# Fitting a nanobody to the helical face of ribosomal protein uL29

The site on large ribosomal subunit protein uL29, from a Planctomycetota bacterium, poses a problem of mixed chemistry. Its helices present greasy side chains right beside carboxylates and amides, so a binder has to cover hydrocarbon without stranding polar groups that water would otherwise satisfy.

The target sequence is: MKIDEIDSKTDSELAYDLGQMRKELFDLRFSAVAGSSSNTAQIKVIRRSIARVHTVLHERRSGIHGKAPKQ

The starting binder, a nanobody, is: QVQLQESGGGLVQAGGSLRLSCAASGHTSSLKQMGWFRQAPGKEREFVGAIILLYDYTSYADSVKDRFTISRDNAKNTVYLEMNNLKPEDTAVYYCAATTGRGKYNFKEEDFDYWGQGTQVTVSS

The predicted pose of the binder on its target:
């Protein structure tokens, strides 16, 4: 998820997306253990997206970098 | 419930570039993945590339890697295929495809639920 898309979303929308990305990450890790295919690159991308959303939500909650809660 | 419409096909000289579009309409909130397949005359349809819409992970066939790029418009449910350094062997009908299935990441034709009608790309030498 690109930063422009993250910036355009409300806190509730980002929280929903975060939950969906975490479920996807679990499924990818489970599939990798089962030997389905290499998911390493996909896991890296989704983890980066999760981290970006976490950072933006933290900044909004804390007022860091001129951010504020977005409804 | 989902309709896909390709556009942007045409005739282009080898080494040229072309951008295809796929607009999704209908119940688009359920879409998880969109991608592109192509079929050359006398050949089976083959995977070109796909994007996972939630986190923008892209995957490409080896034959087009580093020449083709998939992107999307956040607001319009449109996926693009930017084709650069086109070769005569890229001549085919290009199909947009989409799925609502989570965990279908092997990019096989049978895993896609919705298909466009195709757009012709012809690369002259």
């Amino acid at each position: 998820m690109k930063i422009d898309e993250i910036d355009s979303k409300t806190d509730s929308e980002l929280a929903y997306d975060l939950g969906q990305m975490r479920k996807e990450l679990f499924d990818l890790r489970f599939s990798a253990v089962a030997g389905s295919s290499s998911n390493t690159a996909q896991i890296k991308v989704i983890r980066r997206s999760i981290a970006r959303v976490h950072t933006v939500l933290h900044e909004r909650r804390s007022g860091i970098h001129g951010k504020a809660p977005k409804q | 419930q989902v309709q896909l419409q390709e556009s942007g096909g045409g005739l282009v000289q080898a080494g040229g570039s072309l951008r295809l579009s796929c607009a999704a309409s209908g119940h688009t909130s359920s879409l998880k993945q969109m991608g592109w397949f192509r079929q050359a005359p006398g050949k089976e349809r083959e995977f070109v590339g796909a994007i996972i819409l939630l986190y923008d992970y892209t995957s490409y066939a080896d034959s087009v890697k580093d020449r083709f790029t998939i992107s999307r418009d956040n607001a319009k449910n449109t996926v693009y295929l930017e084709m650069n350094n086109l070769k005569p062997e890229d001549t085919a009908v290009y199909y947009c495809a989409a799925t609502t299935g989570r965990g279908k990441y092997n990019f096989k034709e049978e895993d896609f639920d919705y298909w466009g009608q195709g757009t012709q790309v012809t690369v002259s030498s």

All structures and binding changes here come from a computational model judging predicted interfaces, and none is measured. Nanobody residues are numbered sequentially along the chain, not by an antibody convention. Each round mutates the running best and is compared with it.

## Round 1: binder position 55

Asparagine in place of Tyr55, in CDR2, amounts to a large predicted setback. The tyrosine lies against the target's Met21, Glu24, Gln42 and Ile46 and hydrogen-bonds to Gln42, while its backbone pairs with that of target Met1. The mutant cannot be placed reliably, probably because a short amide cannot span that surface.

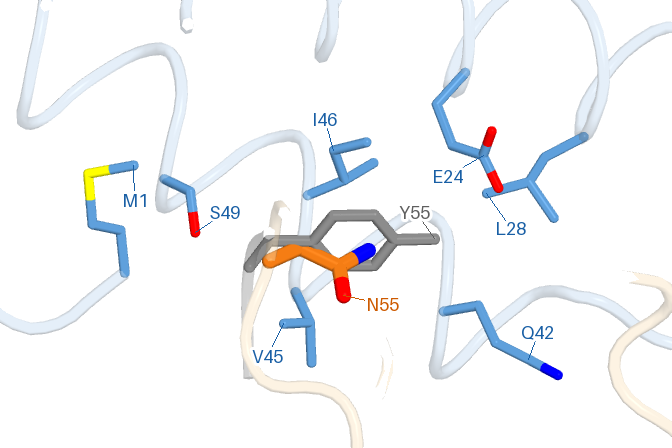
Asparagine in place of Tyr55 near target Glu24, Gln42 and Ile46, with the old side chain gray, the new one orange and target residues blue. Here and below, any dashes link polar atoms that lie close in one sampled model; the text goes by what most predictions agree on, which may be fewer bonds.

## Round 2: binder position 56

With isoleucine in place of Asp56, predicted binding is diminished. This CDR2 aspartate sits close to the like charge of target Glu5. Isoleucine removes that apparent repulsion but only grazes the target's Met1, Glu5 and Val45, so it may simply leave hydrocarbon exposed.

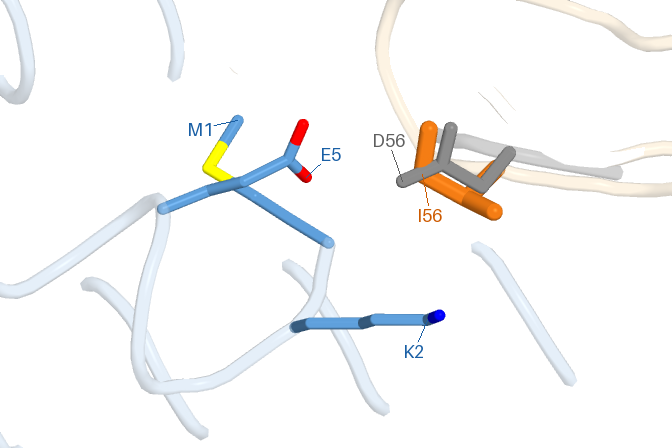
Isoleucine in place of Asp56, with target Met1, Lys2 and Glu5.

## Round 3: binder position 54

The binder carrying phenylalanine in place of Leu54 is predicted to underperform the running best by a wide margin. This CDR2 leucine nestles against target Asp17, Gln20 and Met21. No dependable pose emerges with the ring, which suggests that shape matters here as well as greasiness.

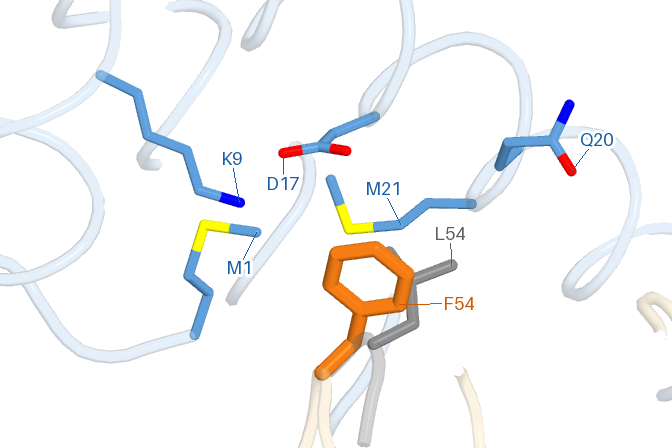
Phenylalanine in place of Leu54, with target Asp17, Gln20 and Met21.

## Round 4: binder positions 55 and 102

If I had to sum up phenylalanine in place of Tyr55 with leucine in place of Arg102, the prediction would be "much worse". Position 55 gives up the hydroxyl available to bond with target Gln42, and CDR3 loses the charge behind its salt bridge to target Asp27. The complex is too uncertain to read, and either loss could be responsible.

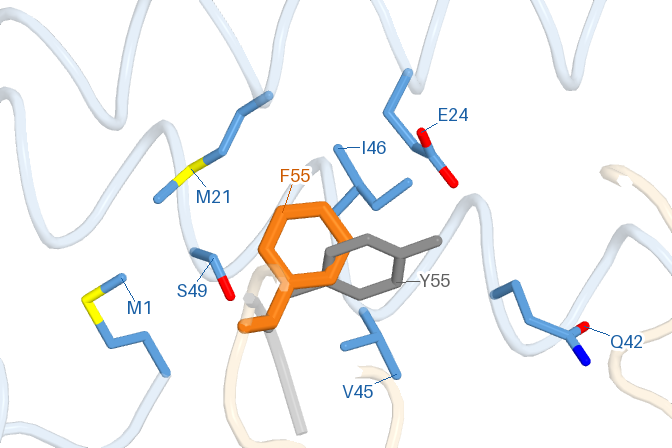
Phenylalanine in place of Tyr55, with target Met21, Gln42 and Ile46.

## Round 5: binder positions 55 and 57

Modelling phenylalanine in place of Tyr55 alongside alanine in place of Tyr57 suggests far poorer binding. Tyr57, also in CDR2, covers the target's Ala41, Gln42 and Val45, which a methyl group could hardly do. Both mutations alter neighbors of Gln42, but no trustworthy pose results, and their effects cannot be separated.

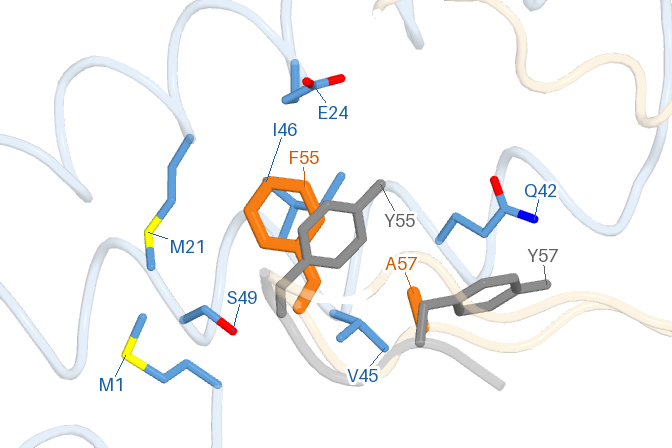
Phenylalanine in place of Tyr55 and alanine in place of Tyr57, with target Gln42, Val45 and Ile46.

## Round 6: binder positions 57 and 105

Carrying valine in place of Tyr57 and phenylalanine in place of Tyr105, the binder is expected to attach much less firmly. Tyr105, in CDR3, rests on target Leu28, Gln42 and Glu24 and hydrogen-bonds to that glutamate. The pair removes a ring at one position and a hydroxyl at the other, and the model finds no convincing arrangement.

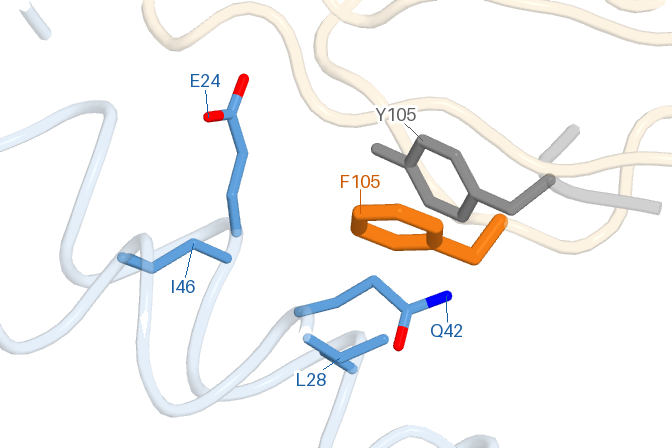
Phenylalanine in place of Tyr105, with target Glu24, Leu28 and Gln42.

## Round 7: binder position 55

The summary for valine in place of Tyr55 is a predicted setback. Valine is hydrophobic, but it has neither the reach to cover target Met21 and Ile46 as the ring does nor a polar group for Gln42. The pose is again uncertain, so I cannot say why it costs less than asparagine.

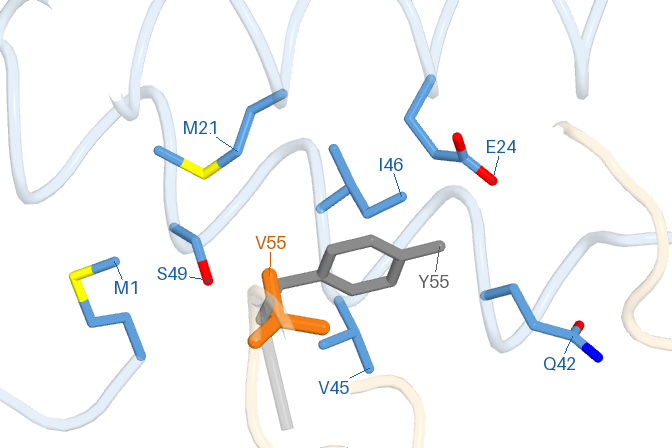
Valine in place of Tyr55, with target Met21, Gln42 and Ile46.

## Round 8: binder position 52

With threonine in place of Ile52, predicted binding is enhanced. Either side chain at this CDR2 position only brushes target Gln42, so direct contacts do not explain the gain. Elsewhere, binder Lys32 gains a hydrogen bond to target Gln20, Tyr105 switches its bond from Glu24 to Asp27, and Tyr55 loses its backbone pairing with Met1. A smaller, polar residue may let the loops settle differently. Thr52 is carried forward.

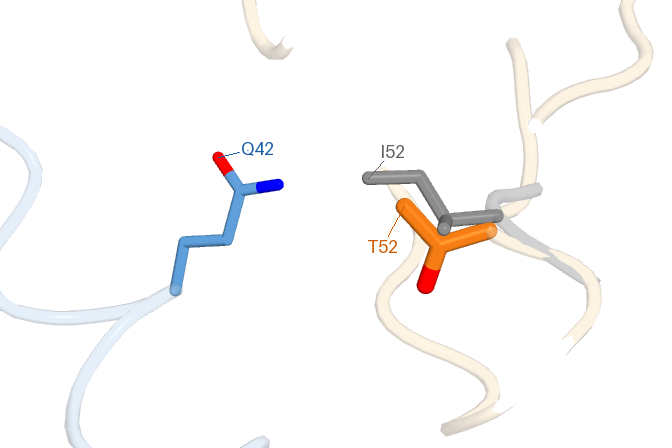
Threonine in place of Ile52, with target Gln42.

## Round 9: binder position 57

A binder with serine in place of Tyr57 falls far short of the running best in predicted binding. Serine still touches target Gln42 and Val45 but no longer reaches Ala41. Binder Ser59 picks up a hydrogen bond to Gln42, while Tyr55 loses its own and comes off Met21. I infer that the ring at 57 also helps seat its neighbors.

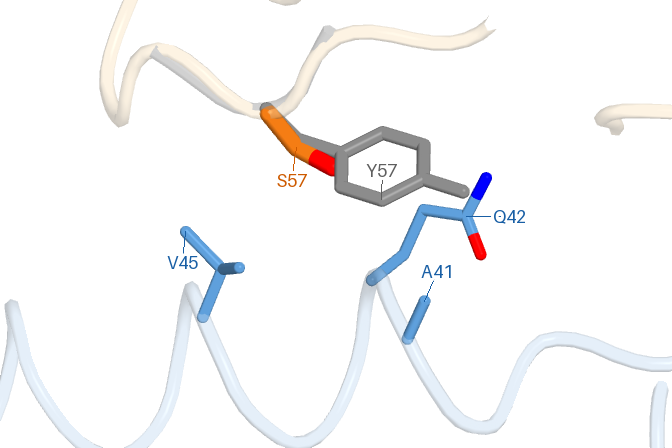
Serine in place of Tyr57, with target Ala41, Gln42 and Val45.

## Round 10: binder position 55

My short verdict on histidine in place of Tyr55 is "much worse", as modelled. In the running best, the tyrosine hydrogen-bonds to target Glu24 and Gln42 while contacting Met21 and Ile46. Histidine is aromatic and can form hydrogen bonds, yet it yields no reliable pose. Its ring is perhaps too small and polar.

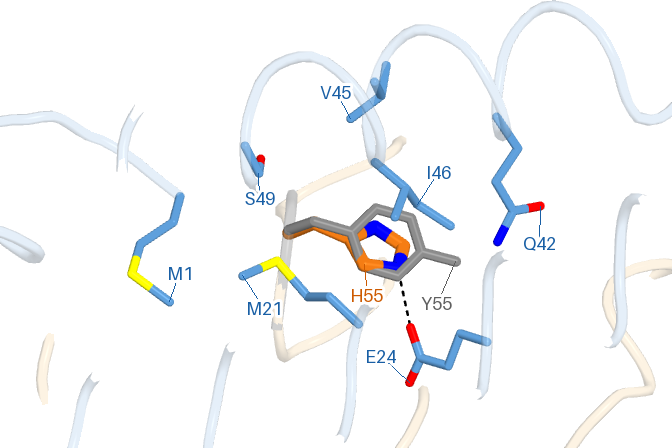
Histidine in place of Tyr55, with target Met21, Glu24 and Gln42.

## Round 11: binder positions 57 and 105

The calculation for leucine in place of Tyr57 with phenylalanine in place of Tyr105 points to far poorer binding. Leucine offers no flat face to target Ala41, Gln42 and Val45, and phenylalanine cannot keep the hydrogen bond to target Asp27. The docking is uncertain, and neither mutation can be singled out.

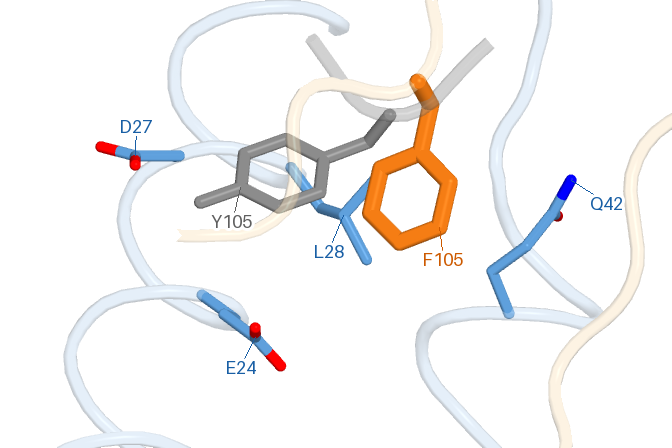
Phenylalanine in place of Tyr105, with target Glu24, Asp27 and Leu28.

## Round 12: binder positions 32 and 55

Carrying isoleucine in place of Lys32 and tryptophan in place of Tyr55, the binder is predicted to attach more firmly. In CDR1, the lysine's salt bridge to target Glu24 and hydrogen bond to Gln20 give way to simple packing on Glu24. The indole at 55 spreads over target Met21, Glu24, Val45 and Ile46 and keeps a hydrogen bond to Gln42, though not to Glu24.

New backbone-mediated bonds appear too, from binder Leu54 to target Met1 and Ser49 and from Gly103 to Glu24, while Tyr105 loses its bond to Asp27. Broader packing plausibly helps, but the credit belongs to the pair, and both are carried forward.

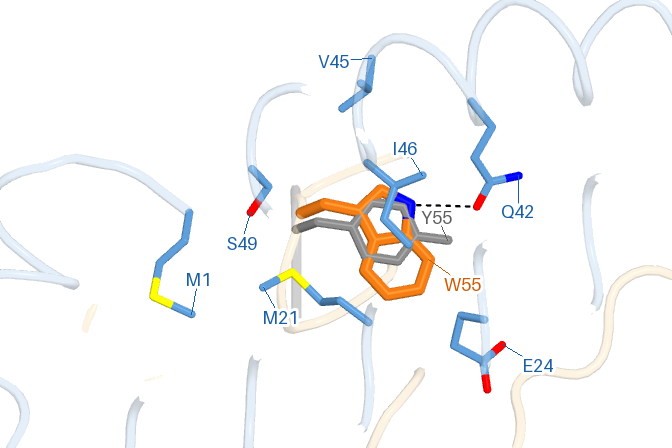
Tryptophan in place of Tyr55, with target Met21, Gln42, Val45 and Ile46.

## Round 13: binder position 105

Tryptophan in place of Tyr105 comes out as a neutral change in the prediction. The tyrosine now hydrogen-bonds to target Glu24 and leans on Leu28. Tryptophan keeps Leu28, drops the bond and adds contact with Gln42, apparently an even trade. Tyr105 stays.

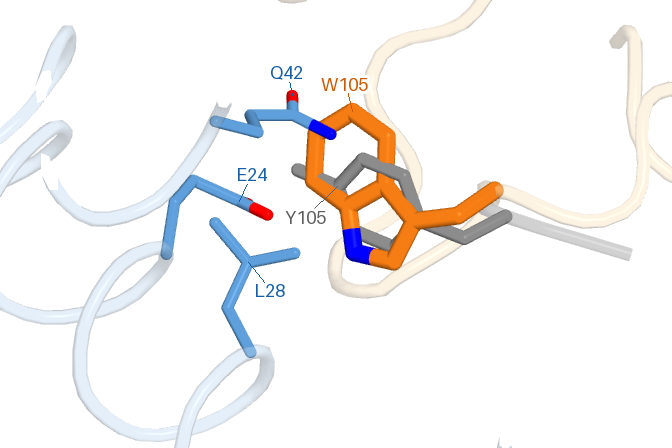
Tryptophan in place of Tyr105, with target Glu24, Leu28 and Gln42.

## Round 14: binder position 55

With phenylalanine in place of Trp55, computed binding is sharply diminished. The smaller ring retains target Val45 and Ile46 but loses Met21, Glu24 and the hydrogen bond to Gln42. The backbone bonds from binder Leu54 to Ser49 and Gly103 to Glu24 also go. This single mutation argues that the indole's breadth, its NH or both are important.

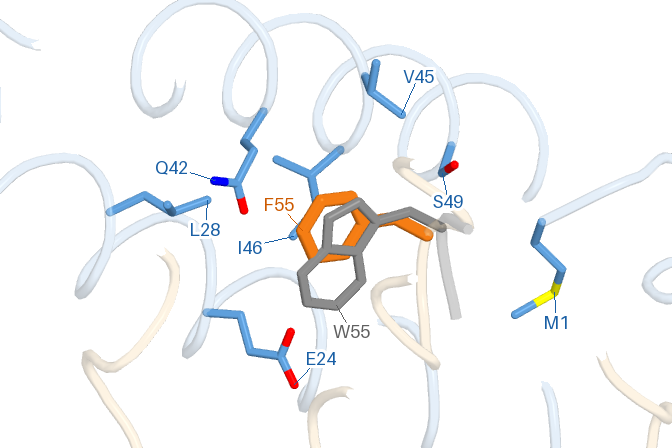
Phenylalanine in place of Trp55, with target Gln42, Val45 and Ile46.

## Round 15: binder position 57

The design with asparagine in place of Tyr57 trails the running best in predicted binding. Tyrosine covers target Ala41 and Gln42, whereas asparagine reaches only Gln42. As with serine, a small polar side chain seems unable to replace the ring's surface.

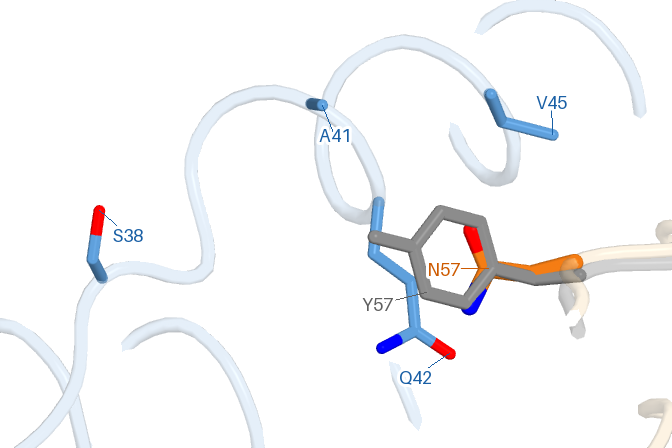
Asparagine in place of Tyr57, with target Ala41 and Gln42.

## Round 16: binder positions 52 and 102

I would sum up valine in place of Thr52 with phenylalanine in place of Arg102 as predicted to be much worse. Valine takes away the hydroxyl at 52. The arginine lies along target Lys23 and forms a salt bridge with Asp27, which phenylalanine cannot do. Losing that charge is a plausible cause, but the pose is unresolved and the valine may contribute.

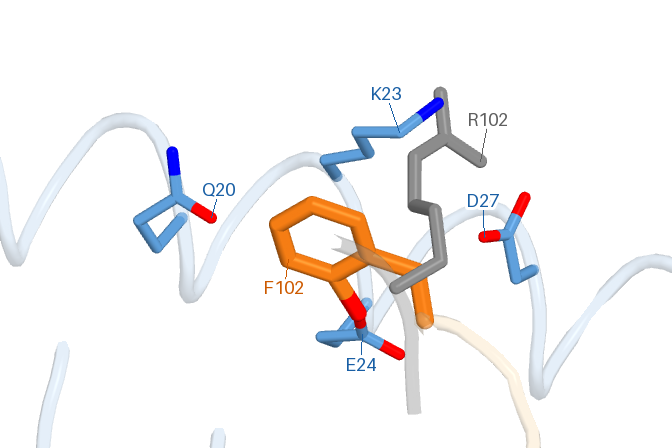
Phenylalanine in place of Arg102, with target Lys23, Glu24 and Asp27.

## Round 17: binder position 99

Evaluating arginine in place of Thr99 suggests better binding in the model. This CDR3 threonine makes no lasting contact with the target, whereas arginine reaches Glu24 and forms a salt bridge. Binder Ile32 also gains contact with target Gln20. The gain probably comes from giving Glu24 the positive partner it has lacked since Lys32 was replaced. Arg99 is carried forward.

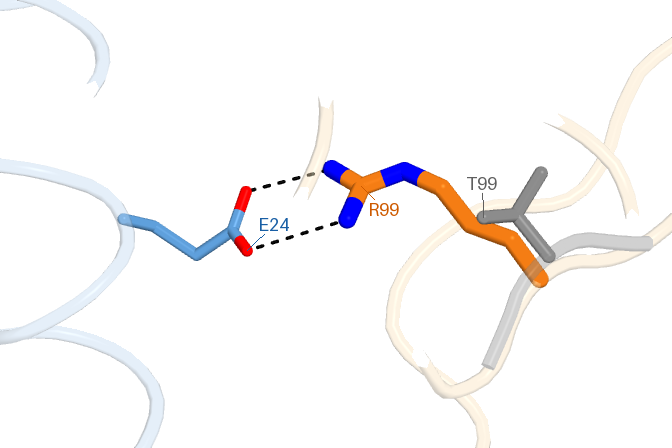
Arginine in place of Thr99, with target Glu24.

## Round 18: binder position 54

Carrying phenylalanine in place of Leu54, the current design is expected to hold the target far less firmly. The ring keeps leucine's backbone bonds to target Met1 and Ser49 and trades packing on Met1 for Gln20. Some contacts appear elsewhere, but binder Gly103 loses its bond to Glu24 and Asn74 no longer packs on Glu5. These shifts hardly explain so large a drop, though it agrees with round 3.

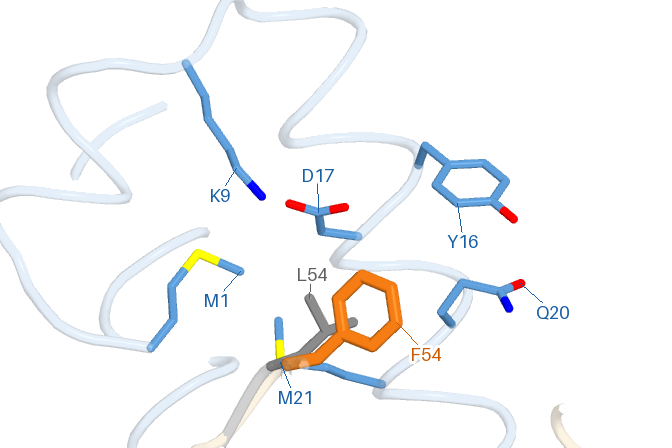
Phenylalanine in place of Leu54, with target Met1, Asp17, Gln20 and Met21.

## Round 19: binder positions 55 and 105

The summary for tyrosine in place of Trp55 with phenylalanine in place of Tyr105 is a large predicted setback. Tyr55 covers the same target residues as the indole and hydrogen-bonds to Glu24 as well as Gln42, while Phe105 cannot keep its predecessor's bond to Glu24. Binder Ile32 comes away from Gln20 and Glu24, and Leu54 loses its bond to Ser49. The interface seems to loosen, though either mutation could be the cause.

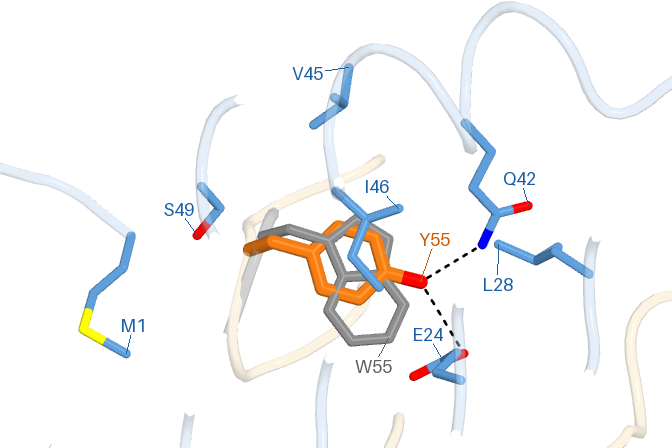
Tyrosine in place of Trp55, with target Glu24, Gln42, Val45 and Ile46.

## What this target wants

The overall best is the design from round 17, which carries Ile32, Thr52, Trp55 and Arg99. It is predicted to bind far better than the start, and its interface is modelled with confidence.

Its sequence is: QVQLQESGGGLVQAGGSLRLSCAASGHTSSLIQMGWFRQAPGKEREFVGAITLLWDYTSYADSVKDRFTISRDNAKNTVYLEMNNLKPEDTAVYYCAARTGRGKYNFKEEDFDYWGQGTQVTVSS

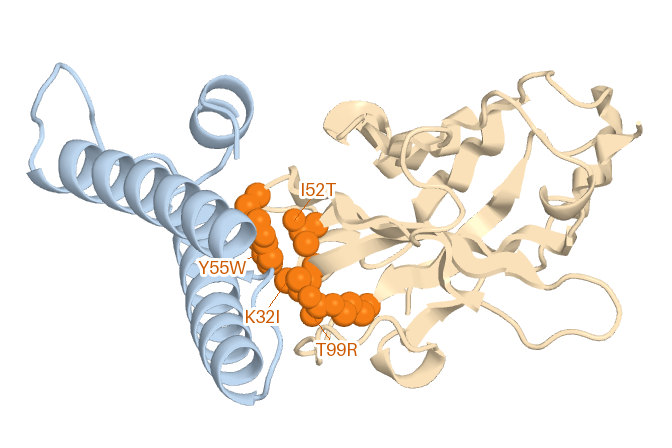
The final complex, with the target pale blue, the binder pale orange and side chains that differ from the start as orange spheres.

The predictions favor a CDR2 that supplies shape. Position 55 wants a large aromatic with a hydrogen-bond donor, preferably tryptophan, to cover target Met21, Val45 and Ile46 and bond to Gln42. Leu54 fits against target Met1, Asp17 and Met21, and Tyr57 covers Ala41 and Gln42. Threonine is preferred to isoleucine at 52, for reasons the contacts leave open.

They also favor a CDR3 that answers the target's acids, with Arg99 facing Glu24 and Arg102 facing Asp27, although Arg102 is never mutated alone. Tyrosine or tryptophan serves at 105, over target Leu28. Outside these loops, binder Ile32 rests on target Gln20 and Glu24, and framework Arg72 and Asn74 engage Glu5, but none is tested separately.

The predictions disfavor smaller side chains or phenylalanine at 55, phenylalanine at 54, small polar residues at 57 and isoleucine at 56, even though it removes a like-charge pairing. Hydrophobic replacements for Arg102 and phenylalanine at 105 also deserve caution, though the evidence against them comes only from paired mutations.